# Shaping a minibinder against a DinB-like protein

A largely helical surface that mixes hydrocarbon side chains, bare glycine backbone and polar groups poses a problem of fit: a binder must match its contours without stranding polar atoms away from water. Here that surface belongs to a DinB-like domain-containing protein from Flavobacteriales, and the binder has 69 residues. All structures and outcomes below are computed, and none is measured.

Target sequence: MKEVFVLYRKLRERQLKLLNSFTPEELAIIPAGFKNNILWNLAHCVVTQQLYCYGNSGLPTHISAEFTERYRKGTVPDGHIPTQEEINEVKTLLISTVTQLETDYNEGIFQHYNHYVTGIEYELNNIEEAIYFNISHEGVHLGSVLALKCAISQHKRA

Starting binder: SRLERELERAMREVEEAAERGELTVKLLAKLFEAFFDVAEHESAPVFVEMREKILKLFEKIADGSSSSN

The predicted pose of the binder on its target:
Amino acid sequence: MKEVFVLYRKLRERQLKLLNSFTPEELAIIPAGFKNNILWNLAHCVVTQQLYCYGNSGLPTHISAEFTERYRKGTVPDGHIPTQEEINEVKTLLISTVTQLETDYNEGIFQHYNHYVTGIEYELNNIEEAIYFNISHEGVHLGSVLALKCAISQHKRA
Amino acid sequence: SRLERELERAMREVEEAAERGELTVKLLAKLFEAFFDVAEHESAPVFVEMREKILKLFEKIADGSSSSN
């Protein structure tokens, strides 16, 4: 699992670098052909990790109920431009939640896992499967952020 | 395009490795870098198509690893 967390941290560090490269206005843009924005994709990765790793293990998540309800599966951005406080929360959580997950995994706190079928019919039976799912899921969302970045750049130049 | 062909090759390598129980973090990282190249350099419709293919690949791998056989 050590190598798995190296990849996970690299994905989160790249997500943070991208988040740092946009204005609050840019983070909120939903370009034509997309259903969400950059900030949503990044925050959604945090929520999904916490629900699948901690929630499905019967453990408290490291995020607030308000943050969860804002970015969980099934939500859409409401068009508001995020405050600096909202942006800073996501920046902090991108790093702290992967760091905490690795620490907690190595300490063996994930004793039980509730069987879960994802929205695309993935079956999750233990914490290791949940971690692999989340890495795959966050890789896809990182690709979406990169595509949104390109769409925003083309919009500004047109 | 070349980027699309490289991504499709990386997807095949991941699929074959997963079928043998030999999927590595290195191979998964290679897949993501090819996907990111498509996201950064291809049109939005091409990106959306390749994203769907990757989601289906991960669904297939998950079915194989969680199979009750």
């Amino acid at each position: 699992m050590k190598e798995v967390f190296v990849l996970y941290r690299k994905l989160r560090e790249r997500q943070l670098k991208l988040l740092n490269s946009f204005t609050p206005e840019e983070l909120a843009i939903i370009p034509a052909g997309f259903k969400n924005n950059i900030l949503w994709n990044l925050a959604h990765c945090v929520v999904t990790q916490q629900l699948y790793c901690y929630g499905n293990s019967g453990l408290p998540t490291h995020i607030s109920a308000e943050f969860t309800e804002r970015y969980r599966k099934g939500t859409v951005p409401d068009g508001h431009i995020p405050t600096q406080e909202e942006i800073n929360e996501v920046k902090t959580l991108l790093i702290s939640t992967v760091t905490q997950l690795e620490t907690d995994y190595n300490e063996g706190i994930f004793q039980h896992y509730n069987h879960y079928v994802t929205g695309i019919e993935y079956e999750l039976n233990n914490i290791e499967e949940a971690i692999y799912f989340n890495i795959s899921h966050e890789g896809v969302h990182l690709g979406s952020v990169l595509a949104l970045k390109c769409a925003i750049s083309q919009h500004k130049r047109a | 395009s070349r980027l699309e062909r490289e991504l499709e090759r990386a997807m095949r390598e991941v699929e074959e490795a997963a079928e043998r129980g030999e999927l590595t973090v290195k191979l998964l990282a290679k897949l993501f870098e090819a996907f990111f190249d498509v996201a950064e350099h291809e049109s939005a419709p091409v990106f959306v198509e390749m994203r769907e293919k990757i989601l289906k690949l991960f669904e297939k791998i998950a079915d194989g690893s969680s199979s009750s056989n």

The binder rests its second and third helices on the target. Each candidate changes binder residues in the parent, the best design so far.

## Val48Phe

The Val48Phe candidate is predicted to bind far better than the parent. Val48, in helix 3, has no lasting contact with the target, whereas phenylalanine lies against the target's loop residues Gly33 and Phe34. The larger ring probably bridges a gap that valine cannot. Binder Ala39 also gains contact with target Leu146. The change is carried forward.

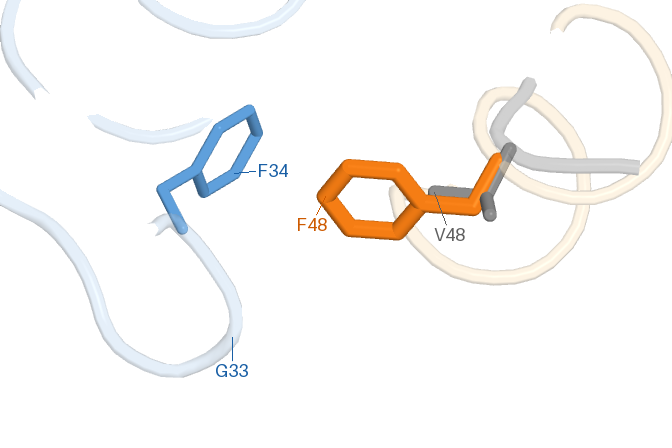
Val48Phe beside target Gly33 and Phe34, with the old side chain gray, the new one orange and target residues blue. Throughout, dashed lines are the polar contacts of just the one model drawn; some don't hold up in repeat predictions, and the text doesn't count them.

## Phe36Glu

Phe36Glu gives a far looser predicted binder. In helix 2, Phe36 spans target Leu11, Arg14, Gly139, Leu142, Gly143 and Leu146. With glutamate, no reliable binding arrangement emerges. A carboxylate probably suits this mostly nonpolar patch poorly, despite the nearby arginine. The parent stays.

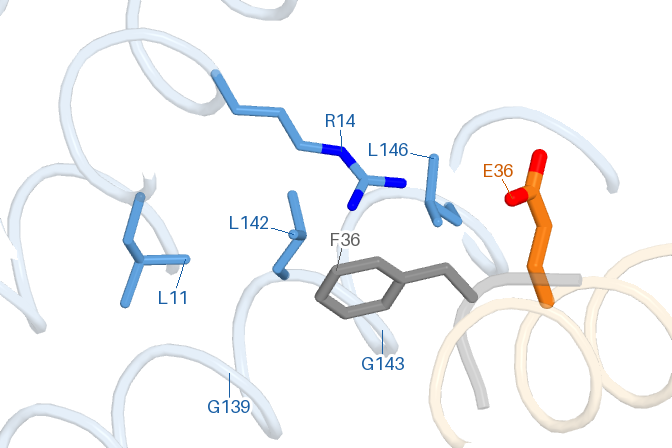
Phe36Glu with target Leu11, Arg14, Leu142 and Leu146.

## Phe35Trp/Phe47Ser

Predicted engagement of the target wanes sharply with Phe35Trp/Phe47Ser. Phe35, in helix 2, covers target Val140 and Gly143, while Phe47, in helix 3, covers target Gly143, Ser144 and Ala147. The candidate cannot be placed with confidence. Tryptophan may crowd one site and serine leave the other bare, but their effects cannot be separated. Neither is kept.

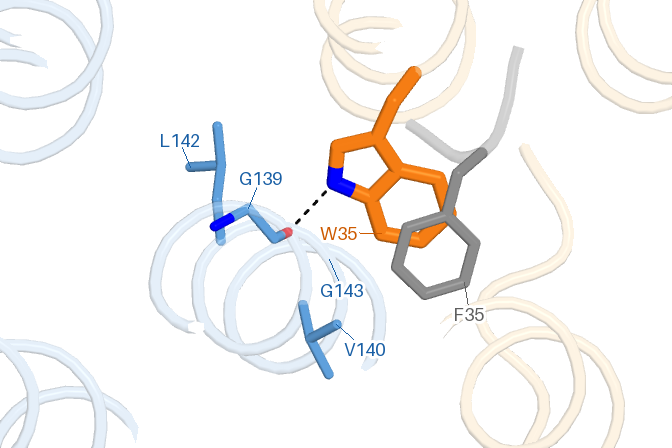
Phe35Trp with target Gly139, Val140, Leu142 and Gly143.

## Phe36Val/Met50Ala

In predicted binding, Phe36Val/Met50Ala is a large step backward. It removes the ring lying among the target's leucines and shortens Met50, a helix 3 residue with no persistent target contact. The resulting complex is uncertain, and either change could be responsible. Both are dropped.

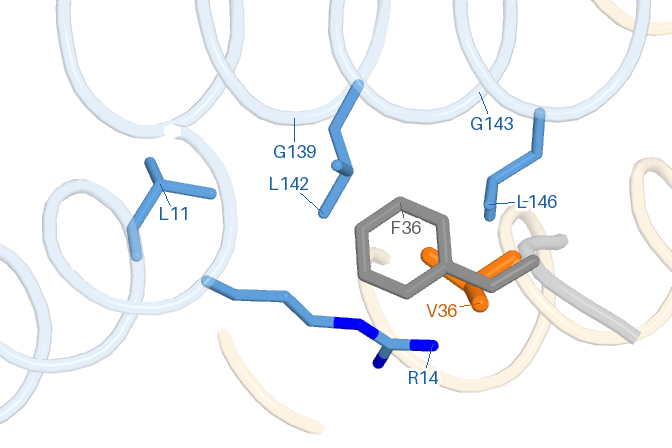
Phe36Val with target Leu11, Arg14, Leu142 and Leu146.

## Ile54Leu

With Ile54Leu, the binder's modelled hold is stronger. Isoleucine, in helix 3, only grazes target Val140, whereas leucine packs against it. The two are isomers, so the gain probably comes from shape: moving the branch outward lets a methyl group meet the valine. This candidate becomes the parent.

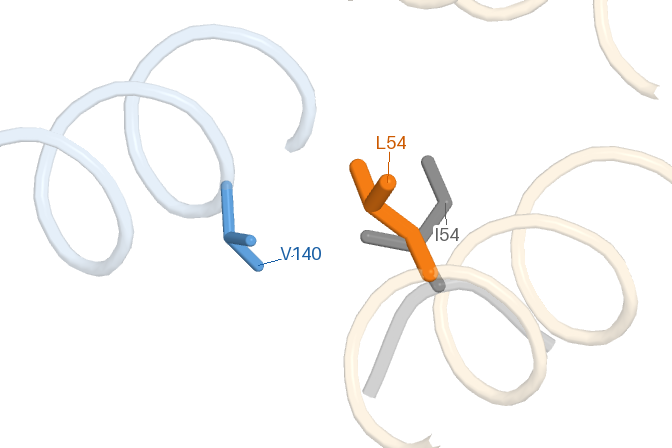
Ile54Leu beside target Val140.

## Phe58Ile

The computed interface for Phe58Ile is likely far worse than the parent's. Phe58, in helix 3, contacts target Ser136 and Val140. Isoleucine keeps the serine and reaches target Phe133, but loses the valine. Binder Phe32 and Phe36 also lose target Leu11, and binder Ala44 loses target Phe34, suggesting that the ring helps seat the whole binder. Phe58 stays.

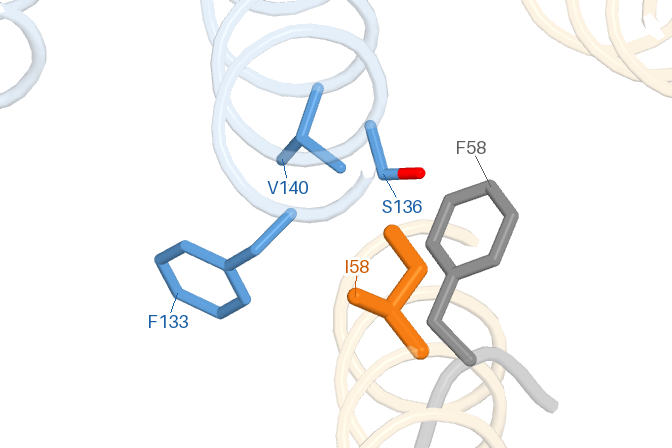
Phe58Ile with target Phe133, Ser136 and Val140.

## Phe48Leu/Glu59Ala

Compared with the parent, Phe48Leu/Glu59Ala is predicted to bind about equally well. Leucine only brushes target Gly33 and Phe34, where the ring packed. Further along helix 3, alanine keeps a faint contact with target Ile120 and loses one with target Glu121. Binder Phe36 loses target Gly139. Relief of charge repulsion might offset poorer packing, or both effects may be small. The parent is retained.

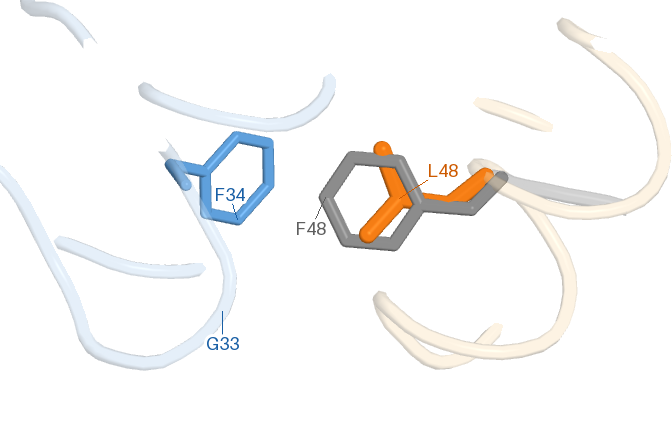
Phe48Leu beside target Gly33 and Phe34.

## Phe47Tyr

Phe47Tyr yields a much looser predicted binder. Tyrosine preserves the contacts with target Gly143, Ser144 and Ala147 and adds hydrogen bonds to that serine's backbone and side chain. Binder Glu40 also gains a salt bridge to target Lys149. These contacts do not explain the loss, although stripping water from the hydroxyl may cost more than its bonds repay. Phe47 stays.

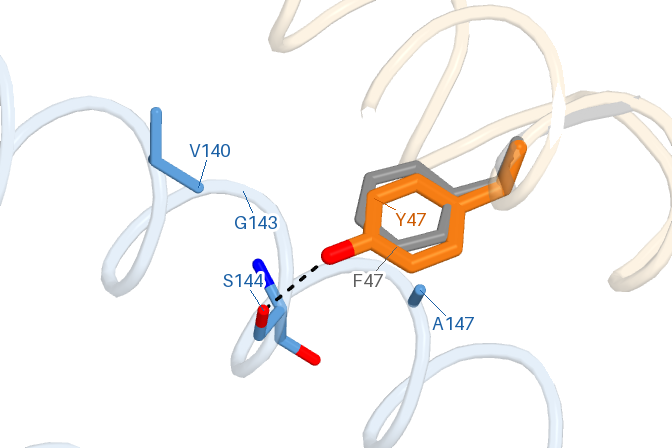
Phe47Tyr with target Val140, Gly143, Ser144 and Ala147.

## Leu55Phe

Modelled engagement weakens with Leu55Phe. Leucine, in helix 3, rests on target Val140, while phenylalanine gives this up for a glancing contact with target His137. Binder Glu59 gains target Tyr122, but binder Phe36 loses target Leu11 and Gly139. The ring seems to fit the space poorly and is not kept.

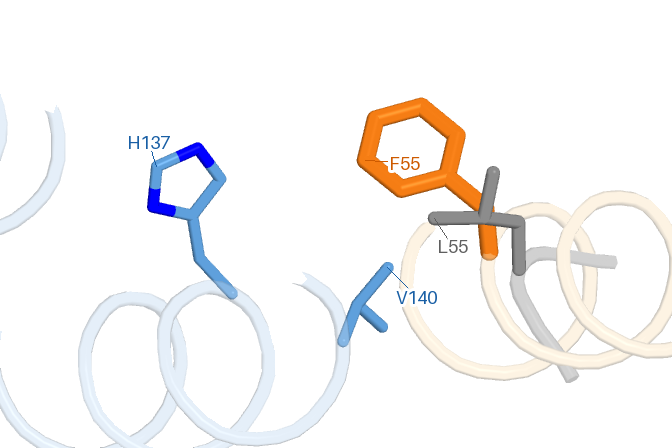
Leu55Phe with target His137 and Val140.

## Phe36Met/Glu40Met

For predicted binding, Phe36Met/Glu40Met is a major setback. Both original helix 2 residues touch target Leu146, and the candidate finds no dependable position on the target. Flexible methionine may be a poor substitute for a flat ring, though losing Glu40 could also contribute. The parent stands.

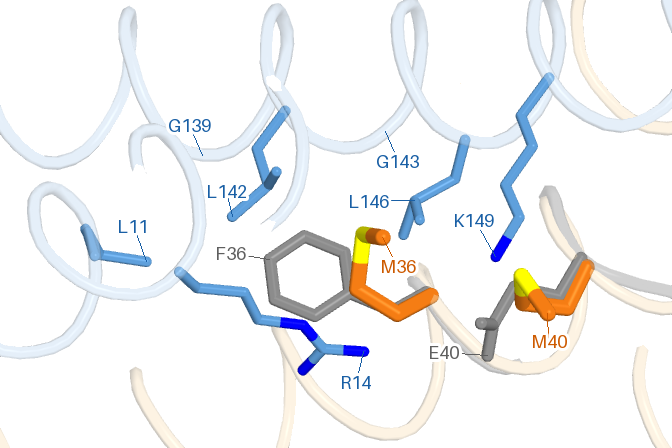
Phe36Met/Glu40Met laid onto the parent's pose, near target Arg14, Leu142, Leu146 and Lys149.

## Phe36Val

With Phe36Val alone, the expected hold is far weaker. The ring's broad contact, from target Leu11 to Leu146, gives way to an uncertain complex. This change therefore does harm even without Met50Ala, probably because valine, though nonpolar, is too short to span the patch. It is dropped.

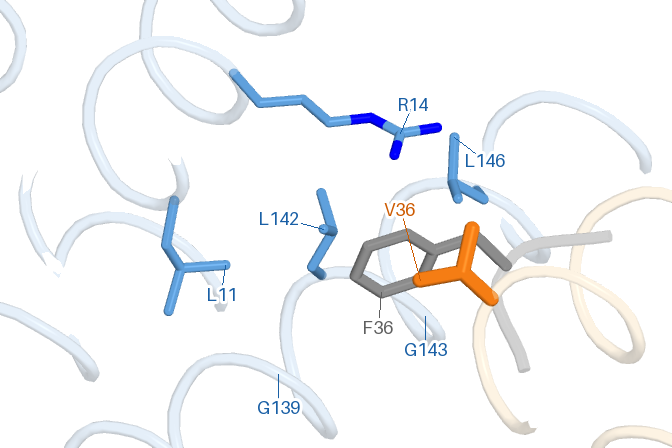
Phe36Val with target Leu11, Gly139, Gly143 and Leu146.

## Phe35Leu/Phe47Met

The modelled interface for Phe35Leu/Phe47Met is likely much poorer than the parent's. Both rings over target Gly143 are replaced, and no trustworthy placement results. Nonpolar character alone appears insufficient for at least one of these positions. Both phenylalanines remain.

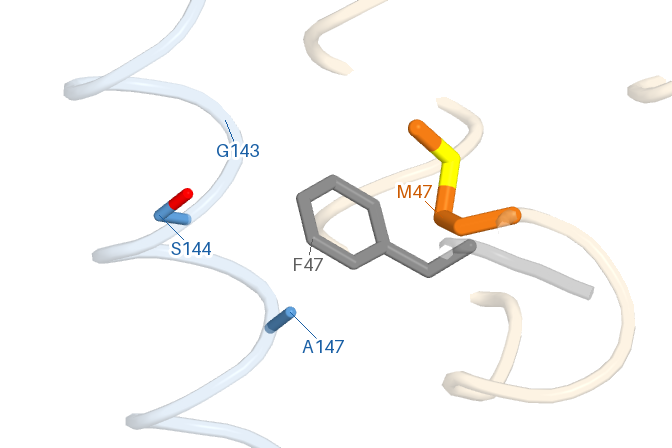
Phe47Met laid onto the parent's pose, with target Gly143, Ser144 and Ala147.

## Met50Leu

Against the parent, Met50Leu is predicted to bind far worse. Neither side chain touches the target consistently, so the contacts offer no explanation. Methionine may support the binder's own helix packing, and it is retained.

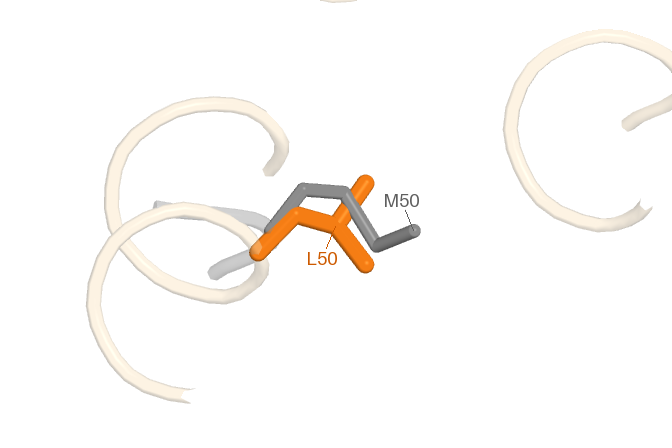
Met50Leu, with no target residue close enough to draw.

## Phe47Met/Leu54Val

Phe47Met/Leu54Val produces a far looser binder in the prediction. It replaces the ring over target Gly143, Ser144 and Ala147 and shortens the side chain on target Val140, leaving the binder's position unresolved. Both candidates containing Phe47Met fare badly, but neither isolates it. The parent stays.

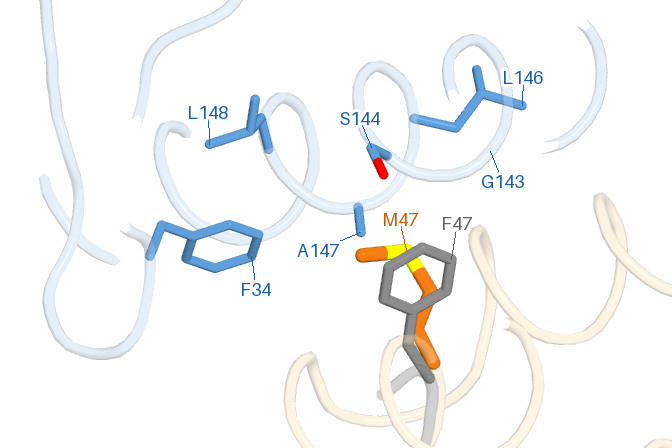
Phe47Met laid onto the parent's pose, near target Phe34, Gly143, Ser144 and Ala147.

## Glu59Ala/Ser67Tyr

Predicted engagement intensifies with Glu59Ala/Ser67Tyr. Ser67, in a binder loop, has no stable target contact, whereas tyrosine settles against target Tyr132. Position 59 trades a light touch on target Glu121 for one on target Tyr122, still skimming target Ile120, and binder Phe36 loses target Gly139. The new aromatic pairing is a plausible source of the gain, as is removing a negative charge near another, but neither change is tested alone. Both are carried forward.

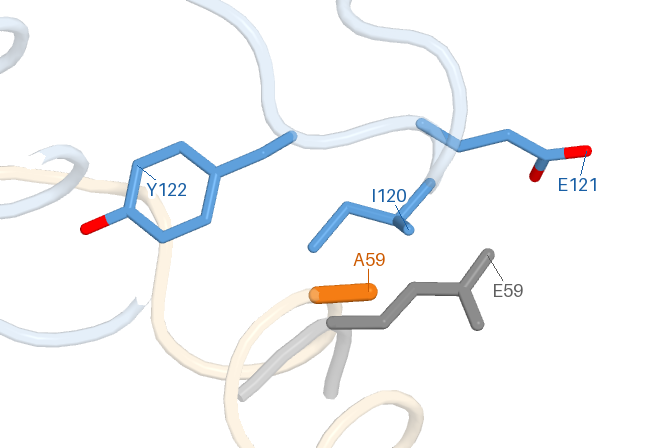
Glu59Ala with target Ile120, Glu121 and Tyr122.

## Phe36Leu

In computed binding, Phe36Leu falls far behind the parent. Leucine keeps target Leu142 and Leu146 but loses target Leu11, Arg14 and Gly143. Together with the glutamate, valine and methionine candidates, this suggests that the patch needs the breadth of the ring. Phe36 is retained.

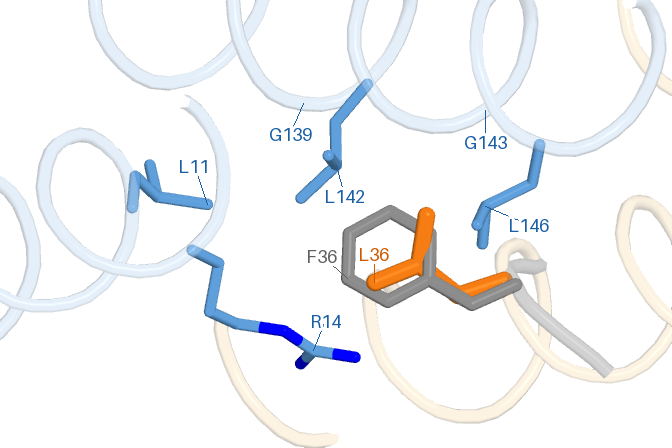
Phe36Leu with target Leu11, Arg14, Leu142, Gly143 and Leu146.

## The resulting design

The best design is Val48Phe/Ile54Leu/Glu59Ala/Ser67Tyr. It is predicted to bind far better than the start, with a confidently modelled interface.

Final binder: SRLERELERAMREVEEAAERGELTVKLLAKLFEAFFDVAEHESAPVFFEMREKLLKLFAKIADGSSYSN

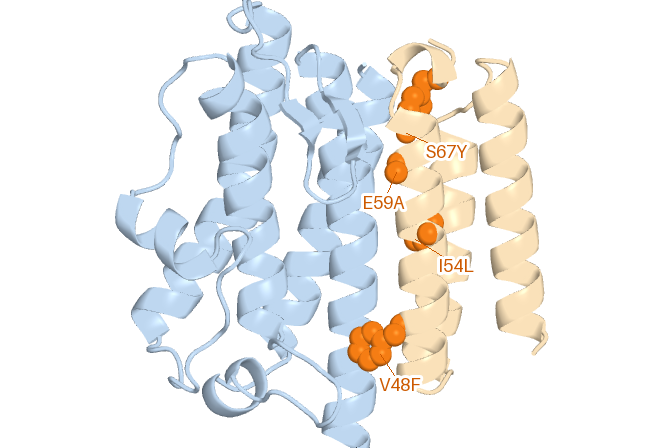
The final complex, with the target pale blue, the binder pale orange and side chains that differ from the start as orange spheres.

## What this target wants

The predictions favor flat, nonpolar rings along the target helix bearing Gly139 and Gly143, where the absence of side chains probably allows close approach. Binder Phe32, Phe35, Phe36, Phe47 and Phe58 supply them, and single changes support the last three directly. Around target Val140, leucine is favored at binder positions 54 and 55. At the edges, the favored design sets Phe48 against target Gly33 and Phe34, and Tyr67, accompanied by Ala59, against target Tyr132.

The predictions argue against smaller or charged replacements for binder Phe36, isoleucine at 58, a ring at 55 and an added hydroxyl at 47, even though it forms hydrogen bonds. They also favor keeping binder Met50, which appears to matter without steadily touching the target.